The target is a bacterial thiol:disulfide interchange protein.

Target sequence: MSSSNVLGNSNSQPQPPSDPAPASGRGILHRLWQAFWLTFLVVSLAYAWYCFYVPSNSVVWAENYAAAQQQAVQSDKPIILFFTGDWCVPCRIMKRNVWADDEVAATVNAKFVPVMLDVNDPGAVDALKRYSVGSTPKTVVADKDGNVLRQRDGGITKSEFLDLLHLENGSGTEGL

Starting minibinder sequence: DEELKKEVKILKIITFFRIIKIMKKMDYVNKNPMPYKIPKELQKKYQKEFFENIIILIILNIIEELL

Modelled complex:
């Protein structure tokens, strides 16, 4: 005798309504937010690195102002004082475009006693007073006795720097 | 919590504009050096403020990621 029990009539509604995930729009906006701030941090750090980067140069710098004065008297050469400071964008530009140039280095090493002075260094105080340095950069060409021959406030180009080095005879480069 | 997350985002925006303002001040001072000693102290002040605010922003980013 067949008897099949076939009736399950309950509509089991397992409504486990998996709660719908929140709209994904917030995830994208959060990623854009994080990307913006990471990008800003990277750019800000690159800016800081750019502000501090200074290439090497071939100039034979005197150790300090006193040493430069002594060397100038001994060699009978004029002194070039370059006043620099912290967070000085024009100073860094001159260090890259003027002092790192091989022609400038050759001329300066041959004919002058160069010294670089940080205005925040206590060892520069005597030179700061003597040359009335109020801002950076400043370039002073002085004779071996420390008397000012020429000077320039602010950042200058390579050509302006080389013109500053032509002392005396007005004949320029003629005859050389 | 939720208020803290909102406050951190607001502080990041404030710090962002402060950094931009400091960068403009440093750029002006560096391009237009004055003939007296005040510019030296001002350059040092703005350098210090810039790095302080960068550190604050880094800390705020870390806090926000922890939340």
């Amino acid at each position: 005798m067949s008897s099949s029990n076939v009736l399950g009539n309950s509509n089991s509604q397992p409504q486990p309504p998996s709660d719908p995930a929140p709209a994904s729009g917030r995830g994208i906006l959060h990623r854009l937010w994080q990307a913006f701030w990471l990008t800003f941090l990277v750019v800000s750090l690159a800016y800081a690195w750019y502000c501090f980067y200074v290439p090497s140069n071939s100039v034979v710098w005197a150790e300090n102002y006193a040493a430069a004065q002594q060397q100038a008297v001994q060699s009978d050469k004029p002194i070039i004082l370059f006043f620099t400071g912290d967070w000085c964008v024009p100073c860094r530009i001159m260090k890259r475009n003027v002092w790192a140039d091989d022609e400038v280095a050759a001329t300066v090493n041959a004919k002058f006693v160069p010294v670089m002075l940080d205005v925040n260094d206590p060892g520069a105080v005597d030179a700061l007073k003597r040359y009335s340095v109020g801002s950076t950069p400043k370039t002073v060409v002085a004779d071996k006795d420390g008397n000012v021959l020429r000077q320039r406030d602010g950042g200058i180009t390579k050509s302006e720097f080389l013109d500053l080095l032509h002392l005396e005879n007005g004949s320029g480069t003629e005859g050389l | 919590d939720e208020e803290l997350k909102k406050e951190v985002k607001i502080l990041k925006i404030i710090t962002f504009f402060r950094i931009i303002k400091i960068m403009k001040k440093m750029d002006y001072v560096n391009k237009n050096p004055m003939p007296y000693k005040i510019p030296k102290e001002l350059q040092k002040k703005y350098q210090k403020e810039f790095f302080e605010n960068i550190i604050i922003l880094i800390i705020l980013n870390i806090i926000e990621e922890l939340l």

Every structure and binding outcome here is a computed prediction, and nothing has been measured.

Lys12→Phe + Asn30→Ile ranks lower than the starting design, which remains the parent sequence. Originally, binder Lys12 rests against target Trp37 and binder Asn30 against target Val89. The variant cannot be placed reliably on the target, so contacts do not reveal which mutation is responsible.

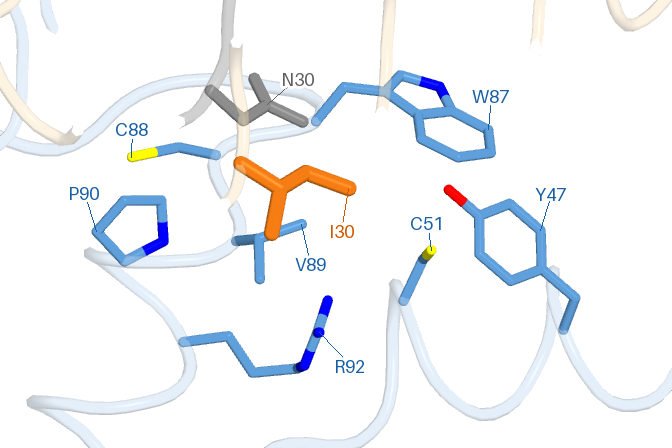
Asn30→Ile, overlaid on the parent's pose near target Val89 and Pro90, with the old side chain gray, the new one orange and target residues blue. Throughout, dashed lines are the polar contacts of just the one model drawn; the text goes by what most predictions agree on, which may be fewer bonds.

Glu64→Asp is predicted to be tolerated, without gain, and is not kept. The shorter acid hydrogen-bonds to target Gln34 instead of Trp33, plausibly an even trade. Elsewhere, binder Tyr36 picks up a contact with target Val119.

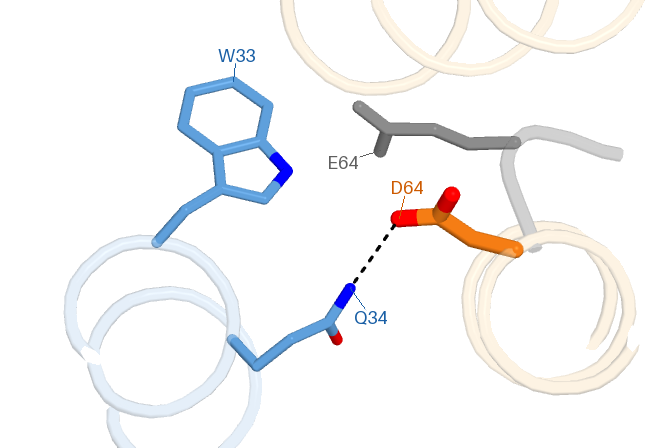
Glu64→Asp beside target Trp33 and Gln34.

Ile10→Lys + Asn61→Gln ranks level with the parent sequence, which stays. Binder position 10 has no lasting contact in either form. Asn61 only grazes target Trp37 and Leu41, whereas the longer Gln61 hydrogen-bonds to target Gln34. Binder Tyr36 again meets target Val119, but these additions bring no net benefit.

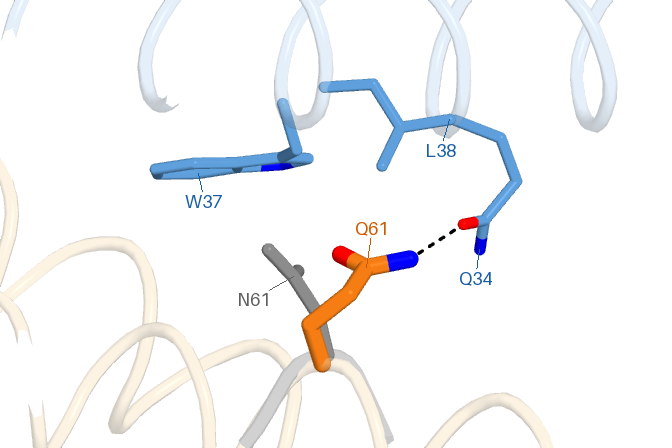
Asn61→Gln near target Gln34, Trp37 and Leu38, with the parent overlaid on the new pose.

The next step, Phe16→Ile + Asn61→Asp, is disfavored by the calculation. Binder Phe16 normally sits among target Phe36, Trp37 and Phe40, and the variant has no dependable binding geometry. A β-branched side chain may fit this aromatic patch poorly, or a charge at 61 may be unwelcome near target Trp37 and Leu41. Both mutations are dropped.

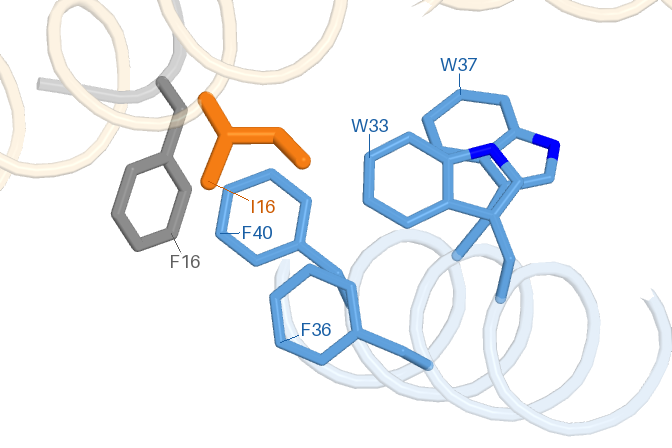
Phe16→Ile among target Trp33, Phe36, Trp37 and Phe40.

Lys12→Val + Gln47→Ile ranks worse and is discarded. The original side chains lie against target Trp37 and Trp87, respectively. Shorter, branched replacements may not reach these rings, though the modelled complex is too uncertain to show it.

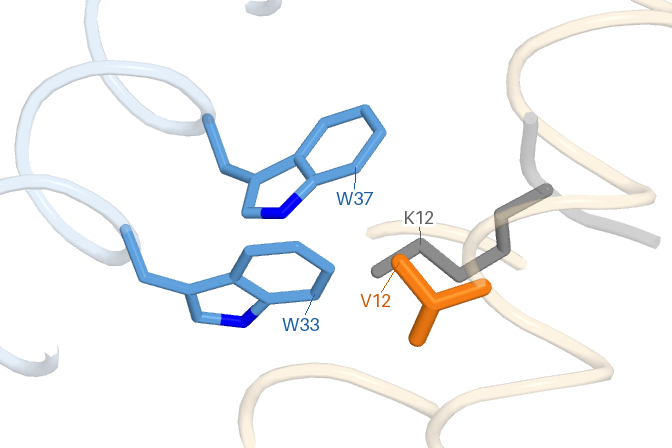
Lys12→Val beside target Trp33 and Trp37.

Ile54→Val leaves the ranking essentially unchanged and is not adopted. In the binder's second helix, Ile54 merely brushes target Ser44, and valine is similarly peripheral to Leu41 and Ser44. Binder Leu57 loses touch with target Leu41 at no evident cost.

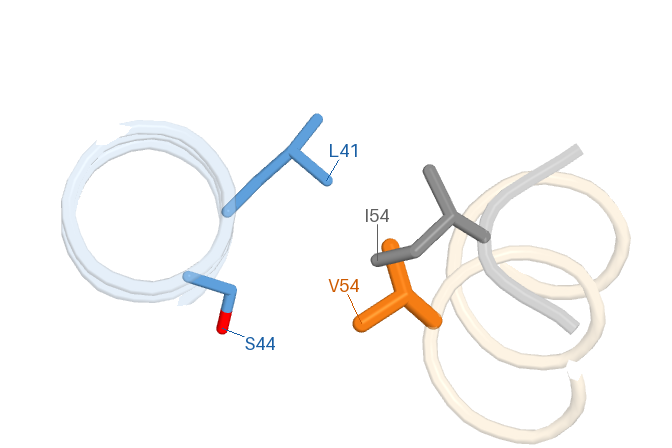
Ile54→Val near target Leu41 and Ser44.

Pro33→Ile + Gln47→His ranks about the same, so the parent sequence stands. In the binder's loop, position 33 moves from target Ser135 to neighboring Gly134. His47 keeps glutamine's contact with target Trp87 and adds Phe52, suggesting that a flat, polar ring is also acceptable beside these aromatics.

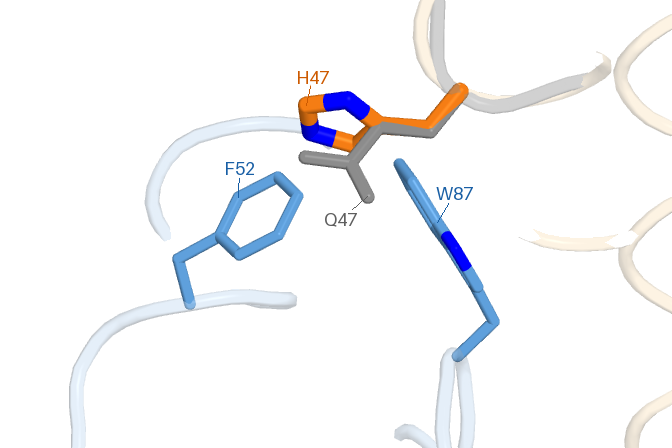
Gln47→His beside target Phe52 and Trp87, with the parent overlaid on the new pose.

With Leu57→Phe, predicted affinity decreases, so leucine stays. Binder Leu57 nestles between target Trp37, Phe40 and Leu41, while the variant finds no trustworthy placement. Both side chains are hydrophobic, which suggests that the larger, rigid ring is a poor match in shape.

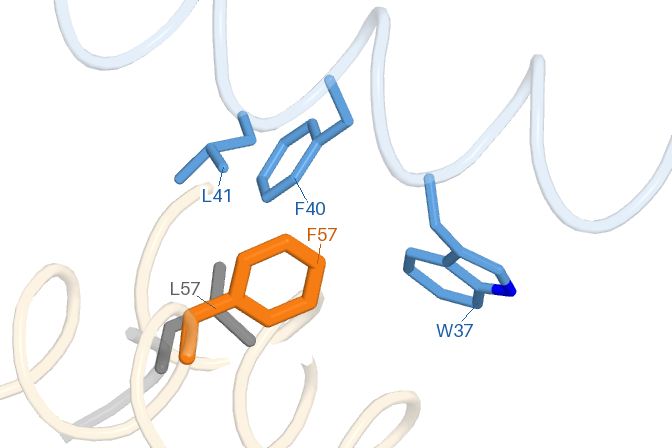
Leu57→Phe against target Trp37, Phe40 and Leu41.

Phe50→Tyr ranks higher and becomes the parent sequence. Binder Phe50 leans on target Ala48, whereas tyrosine lies against target Ser44 and hydrogen-bonds to its backbone. The added hydroxyl probably gives the ring a polar anchor on the target helix, although the binder's pose also shifts and may contribute.

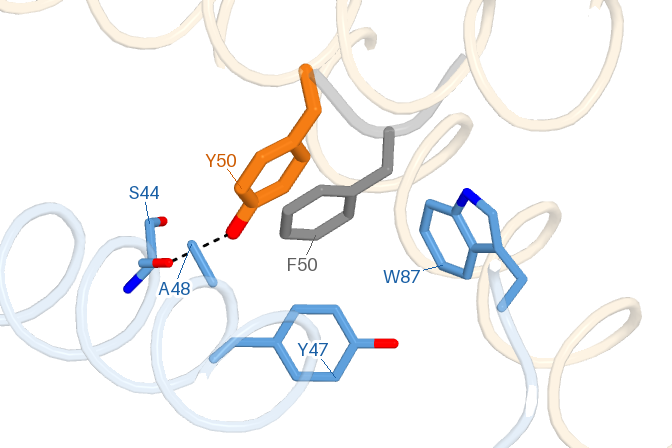
Phe50→Tyr near target Ser44, Tyr47 and Ala48.

Lys24→Leu + Lys40→Glu is favored by the calculation, and both mutations are carried forward. Binder position 24 makes no consistent contact before or after. Lys40 hardly reaches target Asn120, but Glu40 hydrogen-bonds to it and to the backbone of target Asp86 and Trp87, while resting on Gly85 and Trp87. A carboxylate suits backbone NH groups, which may outweigh repulsion from the nearby Asp86 side chain. Binder Gln47 also gains a hydrogen bond to target Arg92, and binder Lys48 settles against Trp87. The contacts point toward Glu40, but the paired step cannot exclude a role for Leu24.

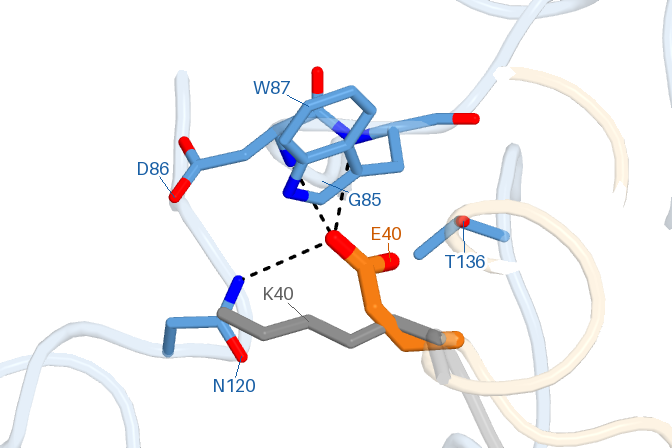
Lys40→Glu near target Gly85, Asp86, Trp87 and Asn120, with the parent overlaid on the new pose.

Tyr36→Ala + Glu64→Gln is predicted to be damaging and is dropped. Removing the ring at binder position 36 costs both packing and a hydrogen bond with target Asp153. Alanine instead touches target Val119 and forms a main-chain hydrogen bond with Gly134. At the helix's other end, Gln64 only skims target Trp33, to which glutamate is hydrogen-bonded. Either loss could explain the decline.

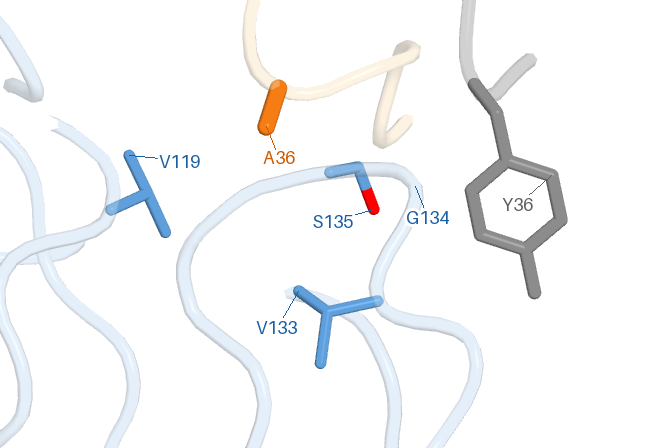
Tyr36→Ala near target Val119, Val133, Gly134 and Ser135, with the parent overlaid on the new pose.

With Pro39→Gln, predicted affinity increases greatly, giving a new parent sequence. Proline, early in the binder's second helix, has no regular partner, while glutamine hydrogen-bonds to both the backbone and side chain of target Thr136. Its amide can donate and accept, which seems well matched to this loop, and removing proline may also steady the helix. Binder Tyr36 gains target Val119, although binder Glu40 lets go of target Trp87 and binder Tyr50 loses a contact with target Ala48.

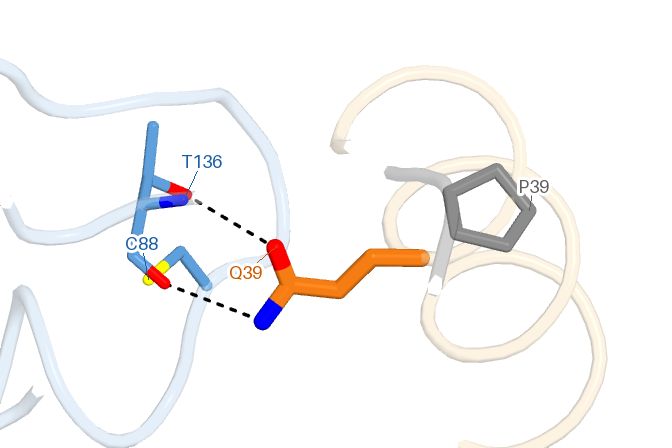
Pro39→Gln beside target Cys88 and Thr136.

Gln39→Arg ranks lower, and glutamine is retained. Arginine preserves the hydrogen bond to the backbone of target Thr136 but not the one to its side chain. A longer, charged group that only donates hydrogen bonds may be unable to satisfy both.

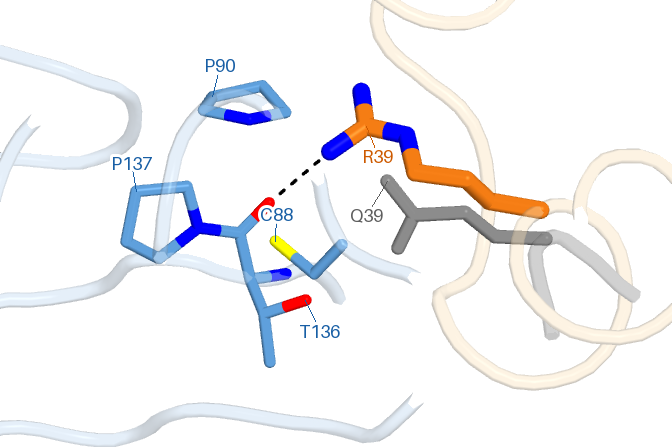
Gln39→Arg near target Cys88, Pro90, Thr136 and Pro137.

The calculation is indifferent to Ile13→Trp + Asn30→Leu, which is not kept. Binder Trp13 spreads from target Trp33 onto Phe36 and Trp37, and Leu30 covers target Val89 and Pro90 just as asparagine does. Binder Tyr36 adds target Leu128, and binder Glu40 recovers target Trp87. However, binder Gln39 loses its hydrogen bonds to target Thr136, perhaps cancelling these gains.

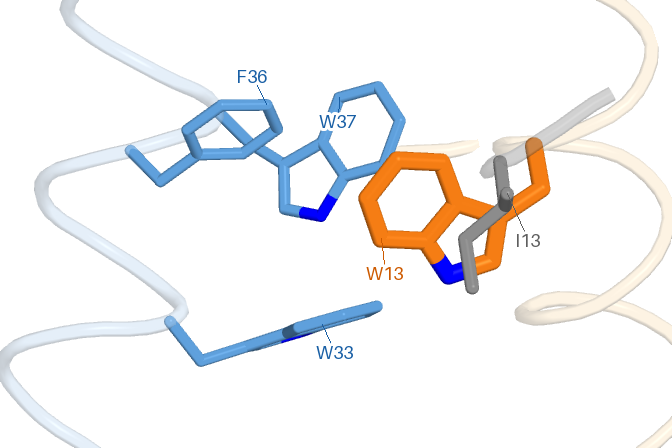
Ile13→Trp beside target Trp33, Phe36 and Trp37.

Ile13→Lys + Leu57→Arg ranks far worse and is rejected. The new side chains keep the old neighbors: target Trp33 for position 13, and Trp37 and Phe40 for position 57. They do, however, put positive charges on a hydrophobic surface, where shedding water is likely to be costly. Binder Lys9 and Glu64 also lose their hold on target Trp33, while binder Tyr50 regains target Ala48. Neither mutation can be blamed separately.

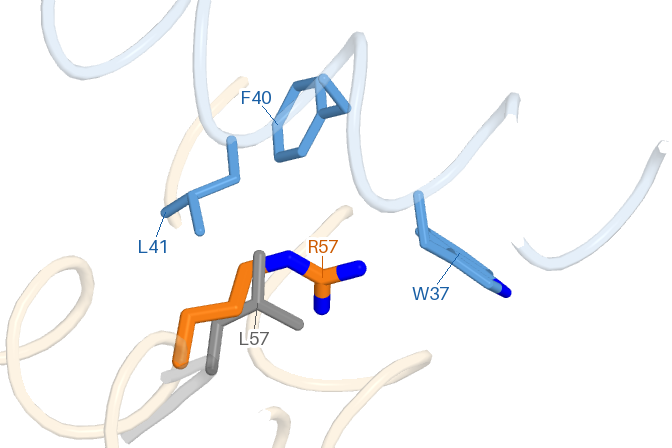
Leu57→Arg against target Trp37, Phe40 and Leu41.

Glu40→His is predicted to be tolerated, but the parent sequence stays. Histidine gives up the hydrogen bonds to target Asn120 and the Asp86 backbone, and escapes the like charge of Asp86. It lies against target Gly85 and Thr136 and hydrogen-bonds to the latter, while binder Gln39 loses its bond to that side chain. The gains and losses appear to balance.

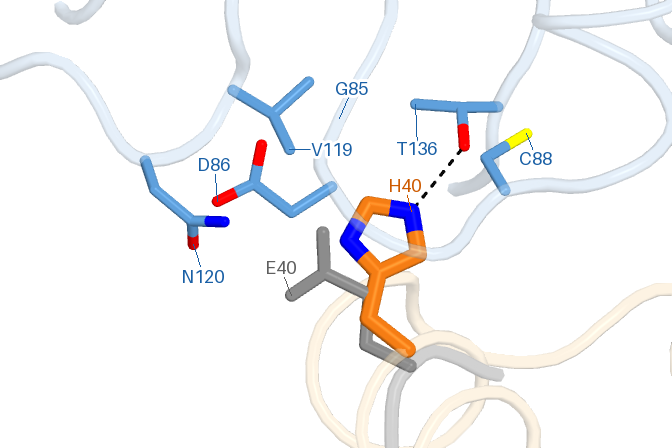
Glu40→His near target Gly85, Asp86, Asn120 and Thr136.

Phe16→Met + Asp27→Ser is predicted to be advantageous, and both mutations are adopted. Binder Met16 occupies the same patch as phenylalanine, target Phe36, Trp37 and Phe40, where a flexible, unbranched chain may fit more easily. Binder position 27 has no persistent contact either way. Binder Ile13 gains target Trp37, binder Tyr36 gains target Leu128, and binder Glu40 again hydrogen-bonds to the target's Trp87 backbone. How the benefit divides between the mutations is unresolved.

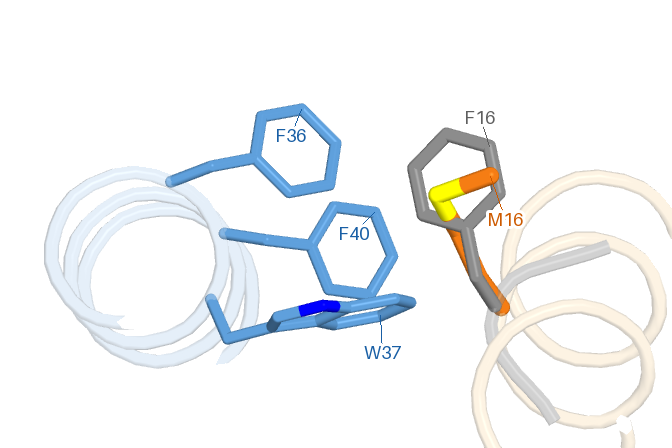
Phe16→Met among target Phe36, Trp37 and Phe40.

The best design carries Phe16→Met + Lys24→Leu + Asp27→Ser + Pro39→Gln + Lys40→Glu + Phe50→Tyr. It ranks far higher than the starting design, and its interface is predicted with confidence.

Final minibinder sequence: DEELKKEVKILKIITMFRIIKIMLKMSYVNKNPMPYKIQEELQKKYQKEYFENIIILIILNIIEELL

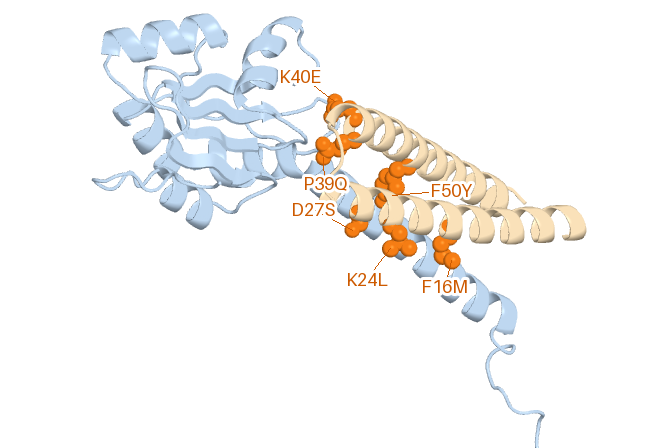
The final complex, with the target pale blue, the binder pale orange and side chains that differ from the start as orange spheres.

The predictions favor a binder that covers the target's hydrophobic helix while hydrogen-bonding to nearby loops. On the face from target Trp33 to Leu41, they favor nonpolar side chains such as binder Ile13, Met16, Ile19, Ile20, Leu57 and Ile58, bordered by the long chains of Lys9 and Lys12 and by Glu64, which hydrogen-bonds to target Trp33. Farther along, binder Phe51 covers target Ala48 and Phe52, and position 50 does better with tyrosine, which reaches the backbone of target Ser44.

At the loops, the clearest preference is for glutamine at binder position 39, paired with target Thr136. Binder Glu40 engages the target backbone from Asp86 to Cys88, though histidine ranks similarly. Binder Tyr36 lies among target Val119, Leu128 and Val133 to Ser135, and binder Gln47 links target Trp87 and Arg92. The predictions disfavor phenylalanine at 57 and proline or arginine at 39. Paired mutations also suggest avoiding positive charges at 13 and 57, and, more tentatively, isoleucine at 16, replacement of Lys12 and loss of the Tyr36 ring.